# Side-chain swaps in a nanobody against Rothia MazG

The starting design is a 121-residue nanobody modelled with its CDR2 and CDR3 loops against a largely helical, acidic face of its target, the putative catalytic core of a Rothia MazG NTP pyrophosphohydrolase. All structures and binding effects here are computed, not measured.

Target: MLKNDDYVYDMRDDDYYPPHLVQKVADELRKFDELLEAGERDPQKIQARADEVTKNINTLADEFDEEDSEIETVARESIAETFYLILKEYGLEEDFDIEELIAERDW

Starting design: EVQLVESGGRLVRTGGSLRLSCAASGFTFSESVMGWFRQAPGKEREVVAAIRVYIGMTWHADFVKGRFTISRDNAKNTVYLQMNSLKPEDTAVYYCAAARYFFELGEPDYWGQGTQVTVSS

Here is the predicted structure of the unmutated complex.
Amino acid sequence: MLKNDDYVYDMRDDDYYPPHLVQKVADELRKFDELLEAGERDPQKIQARADEVTKNINTLADEFDEEDSEIETVARESIAETFYLILKEYGLEEDFDIEELIAERDW
Amino acid sequence: EVQLVESGGRLVRTGGSLRLSCAASGFTFSESVMGWFRQAPGKEREVVAAIRVYIGMTWHADFVKGRFTISRDNAKNTVYLQMNSLKPEDTAVYYCAAARYFFELGEPDYWGQGTQVTVSS
């Protein structure tokens, strides 16, 4: 599994994002990492967990707005790269298209 | 001065294969997103594939998925487009492009001059 600070590193490194909300995004991404660490390899179940995580991140957008922040270009890139790095840790990076993996995003 | 130089475009038969190259200079290649676009006569330019160079994260358009593969060689500052199972509808000028962000490749900062690919029946 990734270390906590490796989830959405570029968001953590940017004062634009409230740290407690960045941690909520990281906590959602950890659910994806945990599924793969537990040994799940069925592509449909992996996609379903990615959809769940992505939809939960969609709901965090309002909390970012309320604190004068936004899930935008830097955050979008950081979230997508975190999904890719998780897949790479388990040798699955060539089995999924990142844009399709996070297609449920509204950010 | 930024330069993107495409090569490898030619006439090929339906079902054939072709490899395009794009040599990049004048910017930090490793921190970039590189992509291939194509433009057929009378059509708008469309994105074909993209790669976040540093980590190797890729994307391919649905109309080329399983047939085309983007790759890079960081030592040569070069991206490639391997094109297999070519169809007449793949006939276009193919452009190399560069951007800062993966999700902003639709408006690249730099363009190559293009290389013509023609697929005959």

Numbering runs sequentially along each chain, not by an antibody scheme. In CDR2, Arg52 pairs with target Glu81, while Ile55 and Met57 lie against target Tyr84. CDR3 rests along target Thr73 and Glu77. Each design makes swaps in the incumbent, the best nanobody so far, and is judged against it.

## Met57→Leu

Would Met57→Leu tighten or loosen the predicted grip? Loosen it, greatly. Methionine nestles against target Glu81, Tyr84 and Ile98, whereas the leucine design has no reliable pose. A branched side chain may fit this patch poorly.

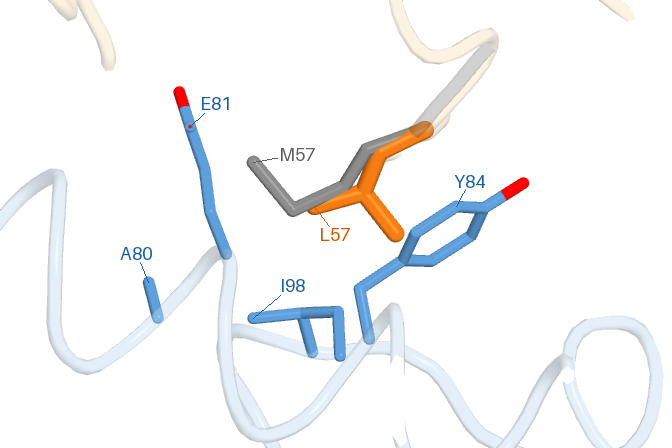
Met57→Leu overlaid on the incumbent's pose near target Glu81, Tyr84 and Ile98, with the old side chain gray, the new orange and target residues blue. In every panel, a dashed line is a polar contact in that particular model; the discussion ignores those that don't recur across predictions.

## Tyr101→His

Consider Tyr101→His. Does it raise, lower or preserve predicted binding? It lowers it. Tyrosine rests on target Thr73 and Glu77. The smaller ring may cover them less well, though its placement is uncertain.

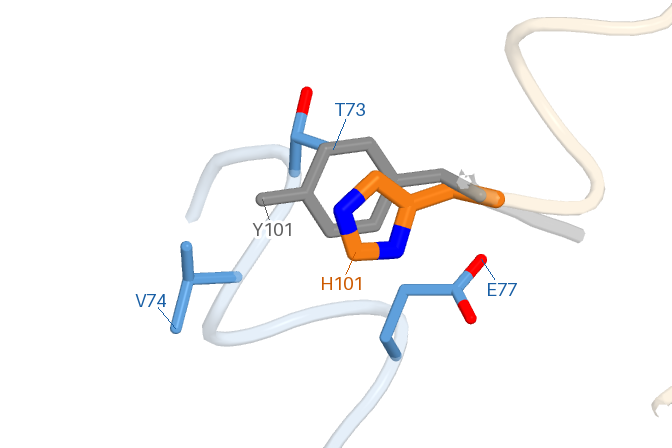
Tyr101→His overlaid near target Thr73, Val74 and Glu77.

## Arg52→Ser

Can Arg52→Ser be regarded as beneficial? No, it is predicted to be highly detrimental. No dependable pose emerges, plausibly because short, neutral serine cannot replace the salt bridge to target Glu81.

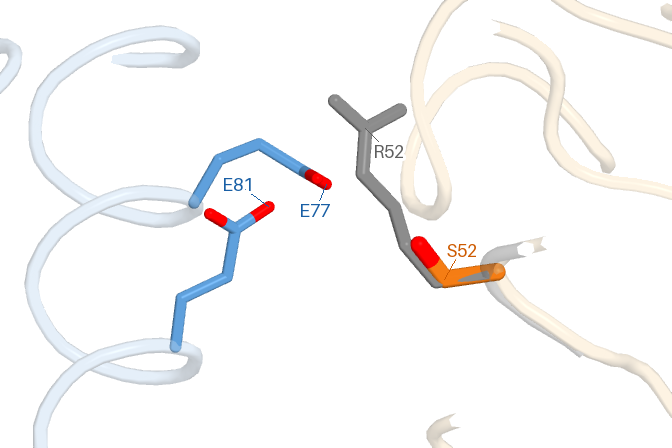
Arg52→Ser overlaid near target Glu77 and Glu81.

## Tyr101→Asn

Is Tyr101→Asn a gain-of-affinity swap? No, predicted affinity falls steeply. The nanobody cannot be placed reliably. Alongside the milder loss with histidine, this suggests that a large aromatic ring suits the surface at target Thr73 and Glu77.

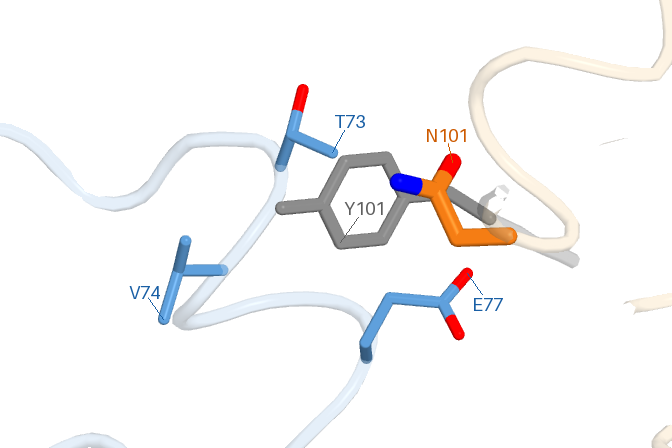
Tyr101→Asn overlaid near target Thr73, Val74 and Glu77.

## Tyr54→Arg

How does Tyr54→Arg affect the modelled bound state? It stabilises it. Tyrosine has no lasting partner, while arginine forms salt bridges with target Asp10 and Glu81. Its reach and positive charge appear to suit this acidic patch. This design becomes the incumbent.

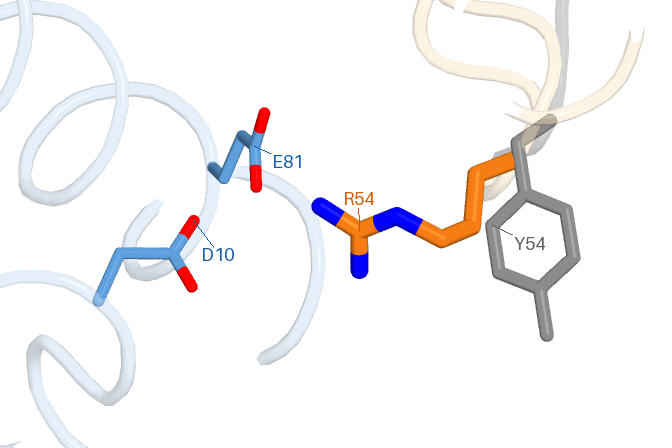
Tyr54→Arg beside target Asp10 and Glu81.

## Phe103→Arg

Does Phe103→Arg do anything to predicted binding? Yes, it weakens it severely. Phenylalanine lies against target Arg76, Glu77, Ala80 and Glu99, with a backbone hydrogen bond to Glu77. Arginine loses that bond and approaches target Arg76 and Arg105, which probably repel it.

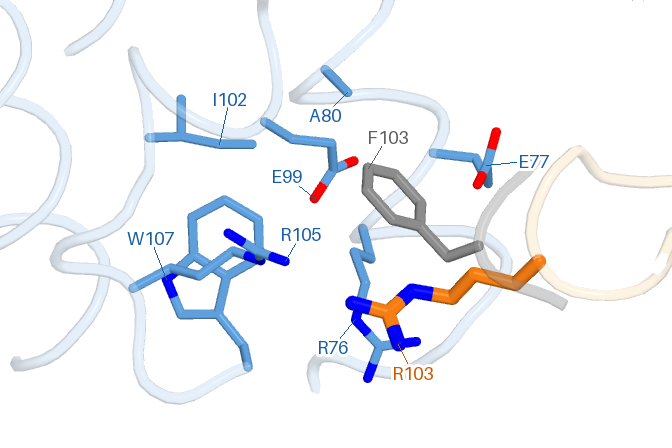
Phe103→Arg among target Arg76, Glu77, Ala80, Glu99 and Arg105.

## Phe103→Trp

Would Phe103→Trp tighten or loosen the modelled grip? Loosen it. The pose shifts, and the ring settles on target Thr73, Val74 and Glu77. Binder Met57 and Trp59 lose their packing against target Ile98 and Glu99, suggesting that the extra bulk carries a cost elsewhere.

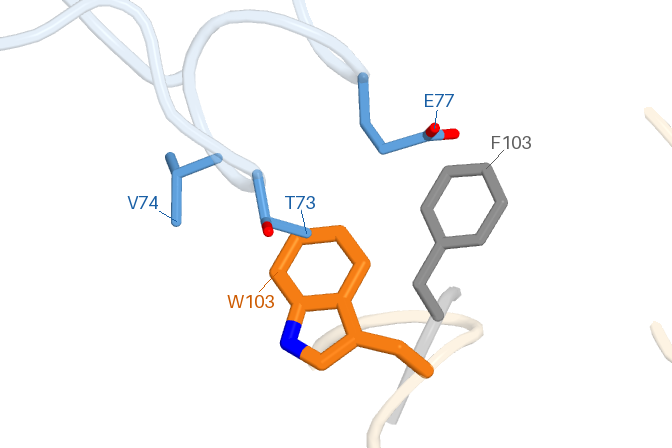
Phe103→Trp in the new pose, beside target Thr73, Val74 and Glu77.

## Glu31→Arg/Phe102→Trp/Phe103→Glu

Consider Glu31→Arg/Phe102→Trp/Phe103→Glu. Does predicted binding rise, fall or hold? It rises. Previously unpaired, position 31 now bridges to target Asp13. Trp102 keeps the backbone bond to target Glu77, packs against that residue and hydrogen-bonds to target Glu81. Glu103 trades aromatic packing for a hydrogen bond to target Thr73 and a salt bridge to target Arg76.

Meanwhile, binder Arg54 gives up its salt bridges and leans on target Tyr9. No single swap can take the credit, and all three pass into the new incumbent.

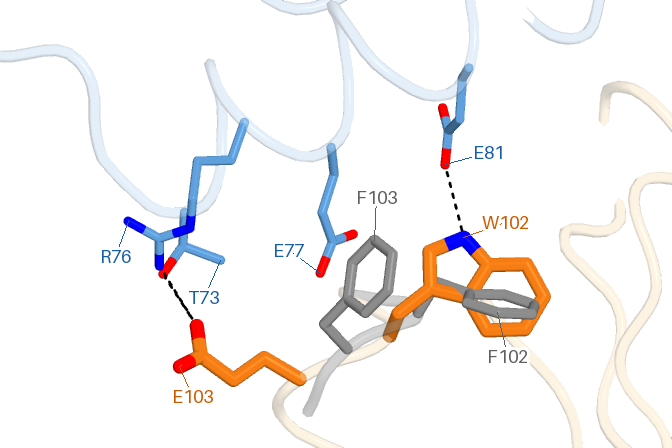
Phe102→Trp/Phe103→Glu in the new pose, beside target Thr73, Arg76, Glu77 and Glu81.

## Glu103→Lys

Is Glu103→Lys beneficial for engaging the target? No, the computed effect is strongly detrimental. Glutamate pairs with target Arg76, while lysine leaves the pose unresolved. As with arginine here, repulsion is a likely cause.

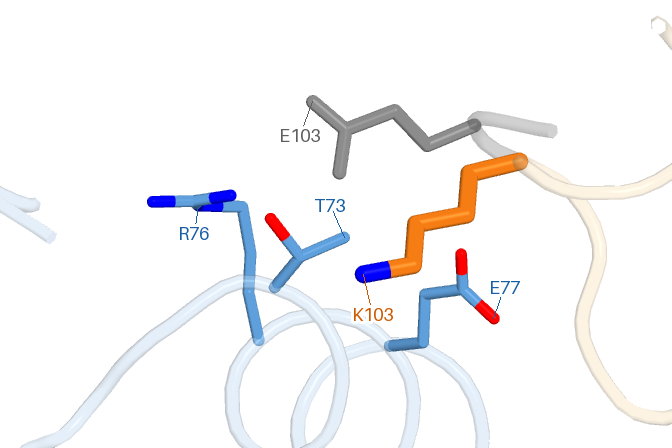
Glu103→Lys beside target Thr73, Arg76 and Glu77.

## Arg52→Lys/Gly56→Leu/Met57→Ile

Does Arg52→Lys/Gly56→Leu/Met57→Ile gain affinity? No, predicted affinity drops sharply. In the incumbent, Arg52 bridges target Glu77 and Glu81, Gly56 grazes target Tyr84, and Met57 packs beside it. Shorter reach, crowding or branching could each hurt, but the swaps come together and yield no trustworthy pose.

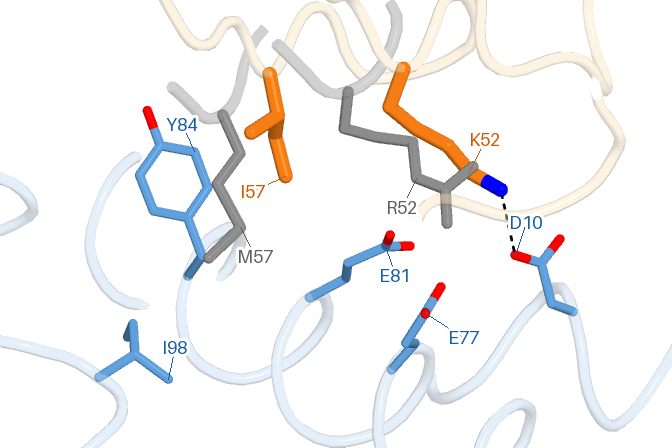
Arg52→Lys/Met57→Ile among target Asp10, Glu77, Glu81, Tyr84 and Ile98.

## Trp102→His

How would you characterise the impact of Trp102→His? The modelled bound state is greatly destabilised. No clear pose remains. Histidine may be too small to both cover target Glu77 and reach target Glu81, as tryptophan does.

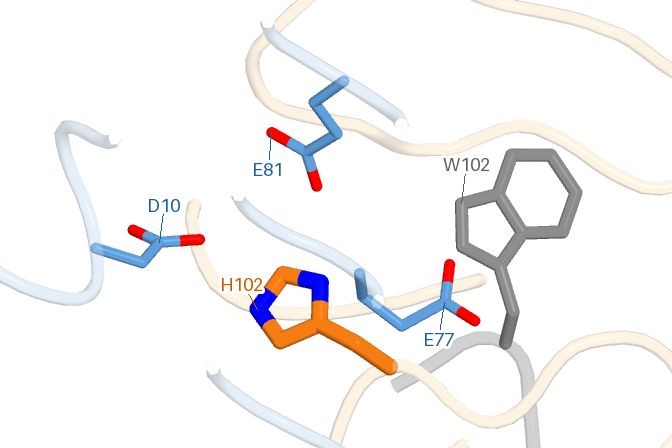
Trp102→His beside target Asp10, Glu77 and Glu81.

## Arg52→Glu/Arg54→Leu/Trp102→Tyr

Does Arg52→Glu/Arg54→Leu/Trp102→Tyr change binding at all? Yes, predicted binding is far weaker. The nanobody has no convincing placement. Glu52 would face like charges at target Glu77 and Glu81, but the other swaps replace partners of target Tyr9, Glu77 and Glu81, so the blame cannot be assigned.

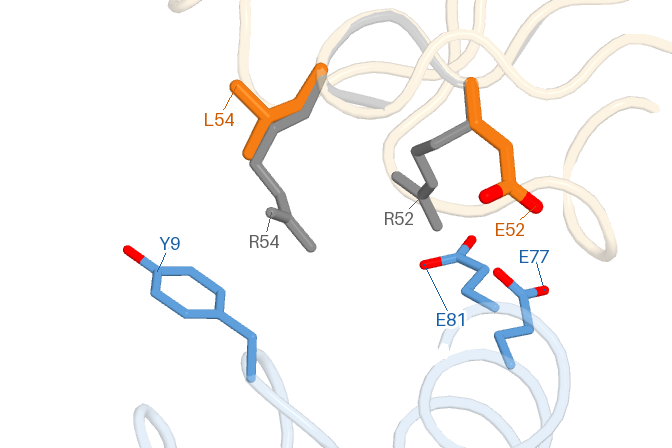
Arg52→Glu/Arg54→Leu overlaid near target Tyr9, Glu77 and Glu81.

## Arg31→Asp/Trp102→Phe/Glu103→Phe

Would Arg31→Asp/Trp102→Phe/Glu103→Phe tighten or loosen the expected grip? Loosen it. In a shifted pose, Asp31 lacks the bridge to target Asp13, and Phe102 keeps only the backbone bond to target Glu77. Phe103 regains its earlier packing in place of glutamate's polar bonds. Any of these changes could contribute.

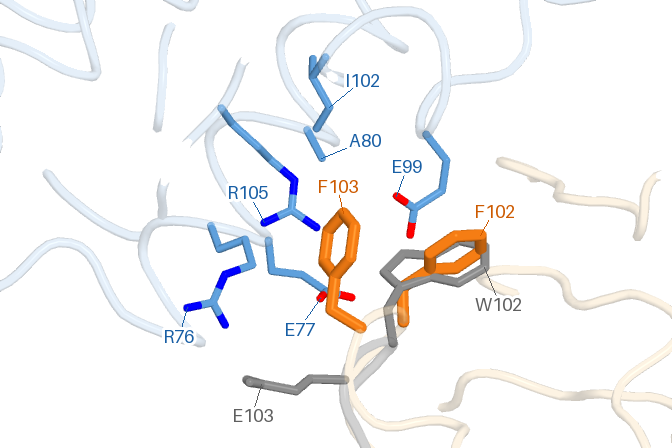
Trp102→Phe/Glu103→Phe in the new pose, near target Arg76, Glu77, Ala80 and Glu99.

## Arg31→Glu

Consider Arg31→Glu. Does it raise, lower or preserve computed binding? It raises it. The restored glutamate exchanges the bridge to target Asp13 for packing and a hydrogen bond with target Tyr9. It sits near a like charge, target Asp10, but binder Arg52 now pairs with that aspartate and may offset the repulsion.

The gain comes even though binder Tyr101 leaves target Thr73 and Glu77, and binder Glu103 loses its bridge to target Arg76. It suggests that the earlier improvement from three swaps owes more to positions 102 and 103 together than to Arg31. This design becomes the incumbent.

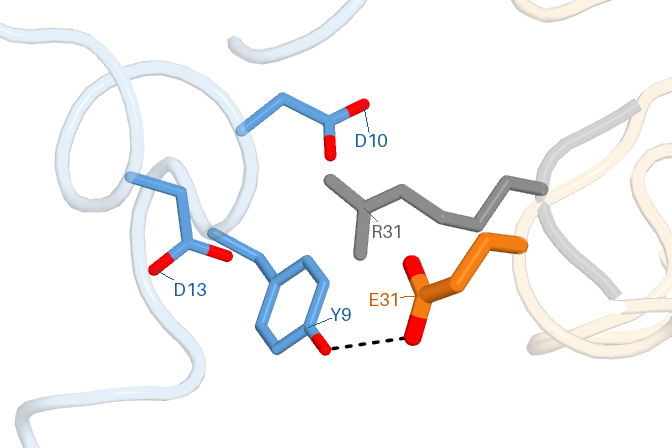
Arg31→Glu beside target Tyr9, Asp10 and Asp13.

## Arg54→Trp

Can Arg54→Trp be called beneficial? No, it is predicted to be very harmful. Arginine lies against target Tyr9, while the tryptophan design finds no settled pose. Since tyrosine also ranks below arginine, a flexible, positive side chain seems preferable to a ring.

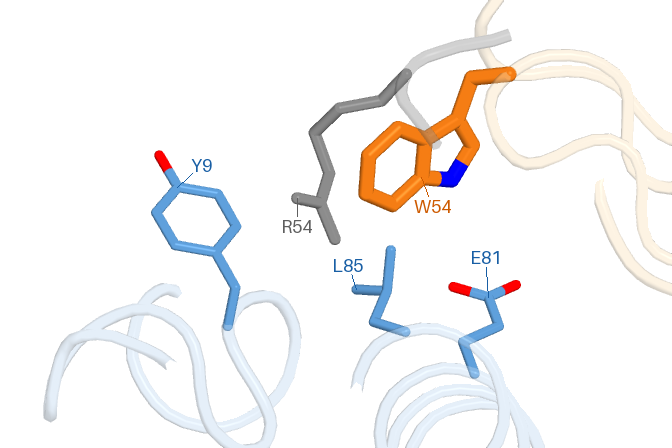
Arg54→Trp beside target Tyr9, Glu81 and Leu85.

## Arg100→Lys

Is Arg100→Lys a gain-of-affinity swap? No, it reduces predicted affinity. Arginine forms a salt bridge with target Asp10, but lysine holds no persistent contact. Charge alone seems insufficient without arginine's reach and broad, hydrogen-bonding tip.

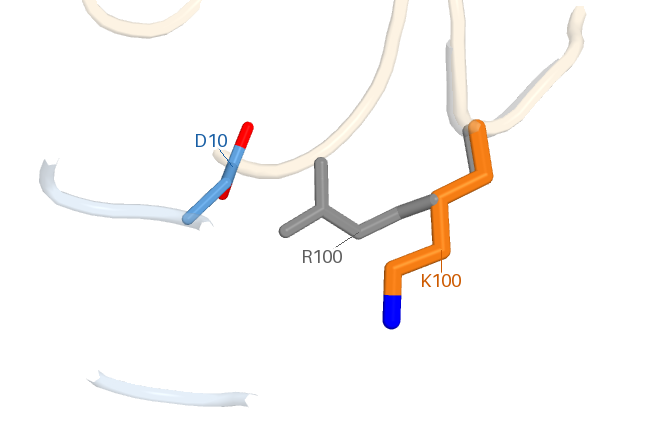
Arg100→Lys near target Asp10.

## Arg100→Leu

What does Arg100→Leu do to the modelled bound state? It destabilises it greatly. The bridge to target Asp10 disappears, as do the bonds from binder Glu31 to target Tyr9 and binder Arg52 to target Glu77. Losing the positive charge may explain why leucine fares worse than lysine.

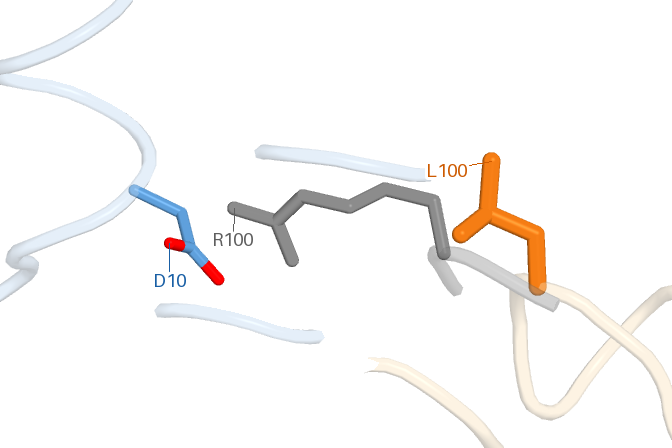
Arg100→Leu near target Asp10.

## Trp102→Arg

Does Trp102→Arg do anything to expected binding? Yes, it weakens it drastically. Arginine pairs with target Asp10 and abandons tryptophan's contacts with target Glu77 and Glu81. The new salt bridge apparently cannot replace that hold on the helix.

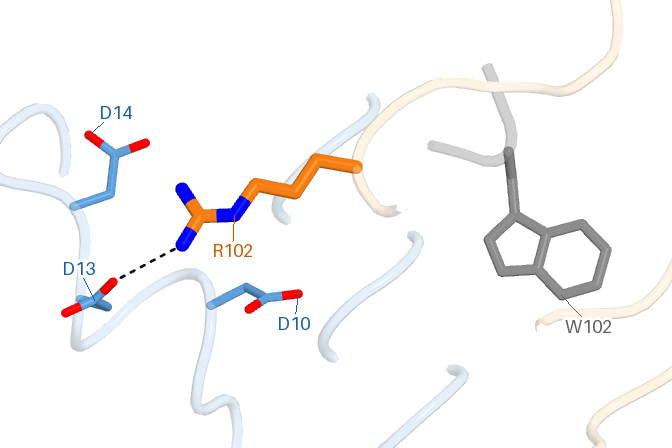
Trp102→Arg in the new pose, near target Asp10, Asp13 and Asp14.

## Glu103→His

Would Glu103→His tighten or loosen the predicted grip? Neither, likely. Histidine keeps the packing against target Thr73 and the backbone bond to target Glu77, while its other hydrogen bond goes to Glu77 instead of Thr73. Negative charge appears dispensable here, and the incumbent stays.

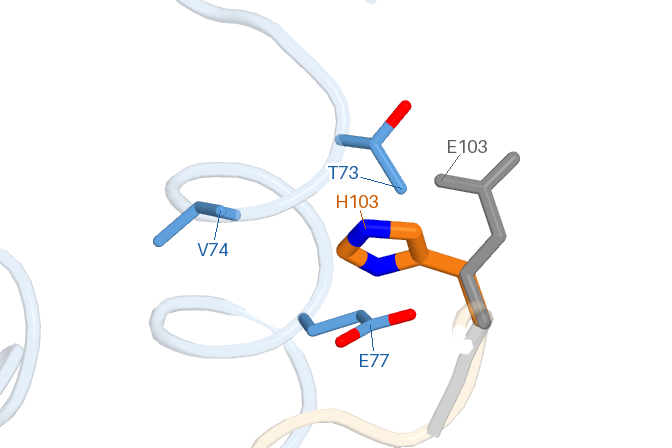
Glu103→His beside target Thr73, Val74 and Glu77.

## Tyr54→Arg/Phe102→Trp/Phe103→Glu

The best design overall differs from the start by these three swaps and is predicted to bind far better, with a confidently modelled interface.

Final design: EVQLVESGGRLVRTGGSLRLSCAASGFTFSESVMGWFRQAPGKEREVVAAIRVRIGMTWHADFVKGRFTISRDNAKNTVYLQMNSLKPEDTAVYYCAAARYWEELGEPDYWGQGTQVTVSS

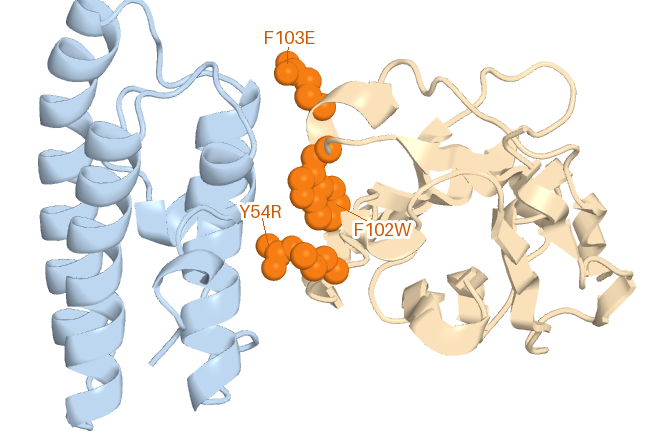
The final complex, with the target pale blue, the nanobody pale orange and the side chains that differ from the start as orange spheres.

## What this target wants

The predictions favor arginines facing the target's acidic cluster: binder Arg52 bridges target Asp10, Glu77 and Glu81, and binder Arg100 also pairs with that aspartate. Arginine is preferred at binder position 54 too, where it joins Glu31 against target Tyr9. Binder Ile55 and the flexible Met57 supply hydrophobic packing around target Tyr84, although Ile55 is never varied.

In CDR3, they favor tyrosine at 101, which ends up against target Val74, and tryptophan at 102, spanning target Glu77 and Glu81. Binder position 103 accepts glutamate or histidine beside target Thr73.

They disfavor arginine or lysine at binder position 103, smaller polar residues at 101, histidine or arginine at 102, aromatic rings at 54, leucine at 57, and losing arginine at 52 or 100. Even on this acidic face, positive charge is expected to help only where the side chain fits its neighbors.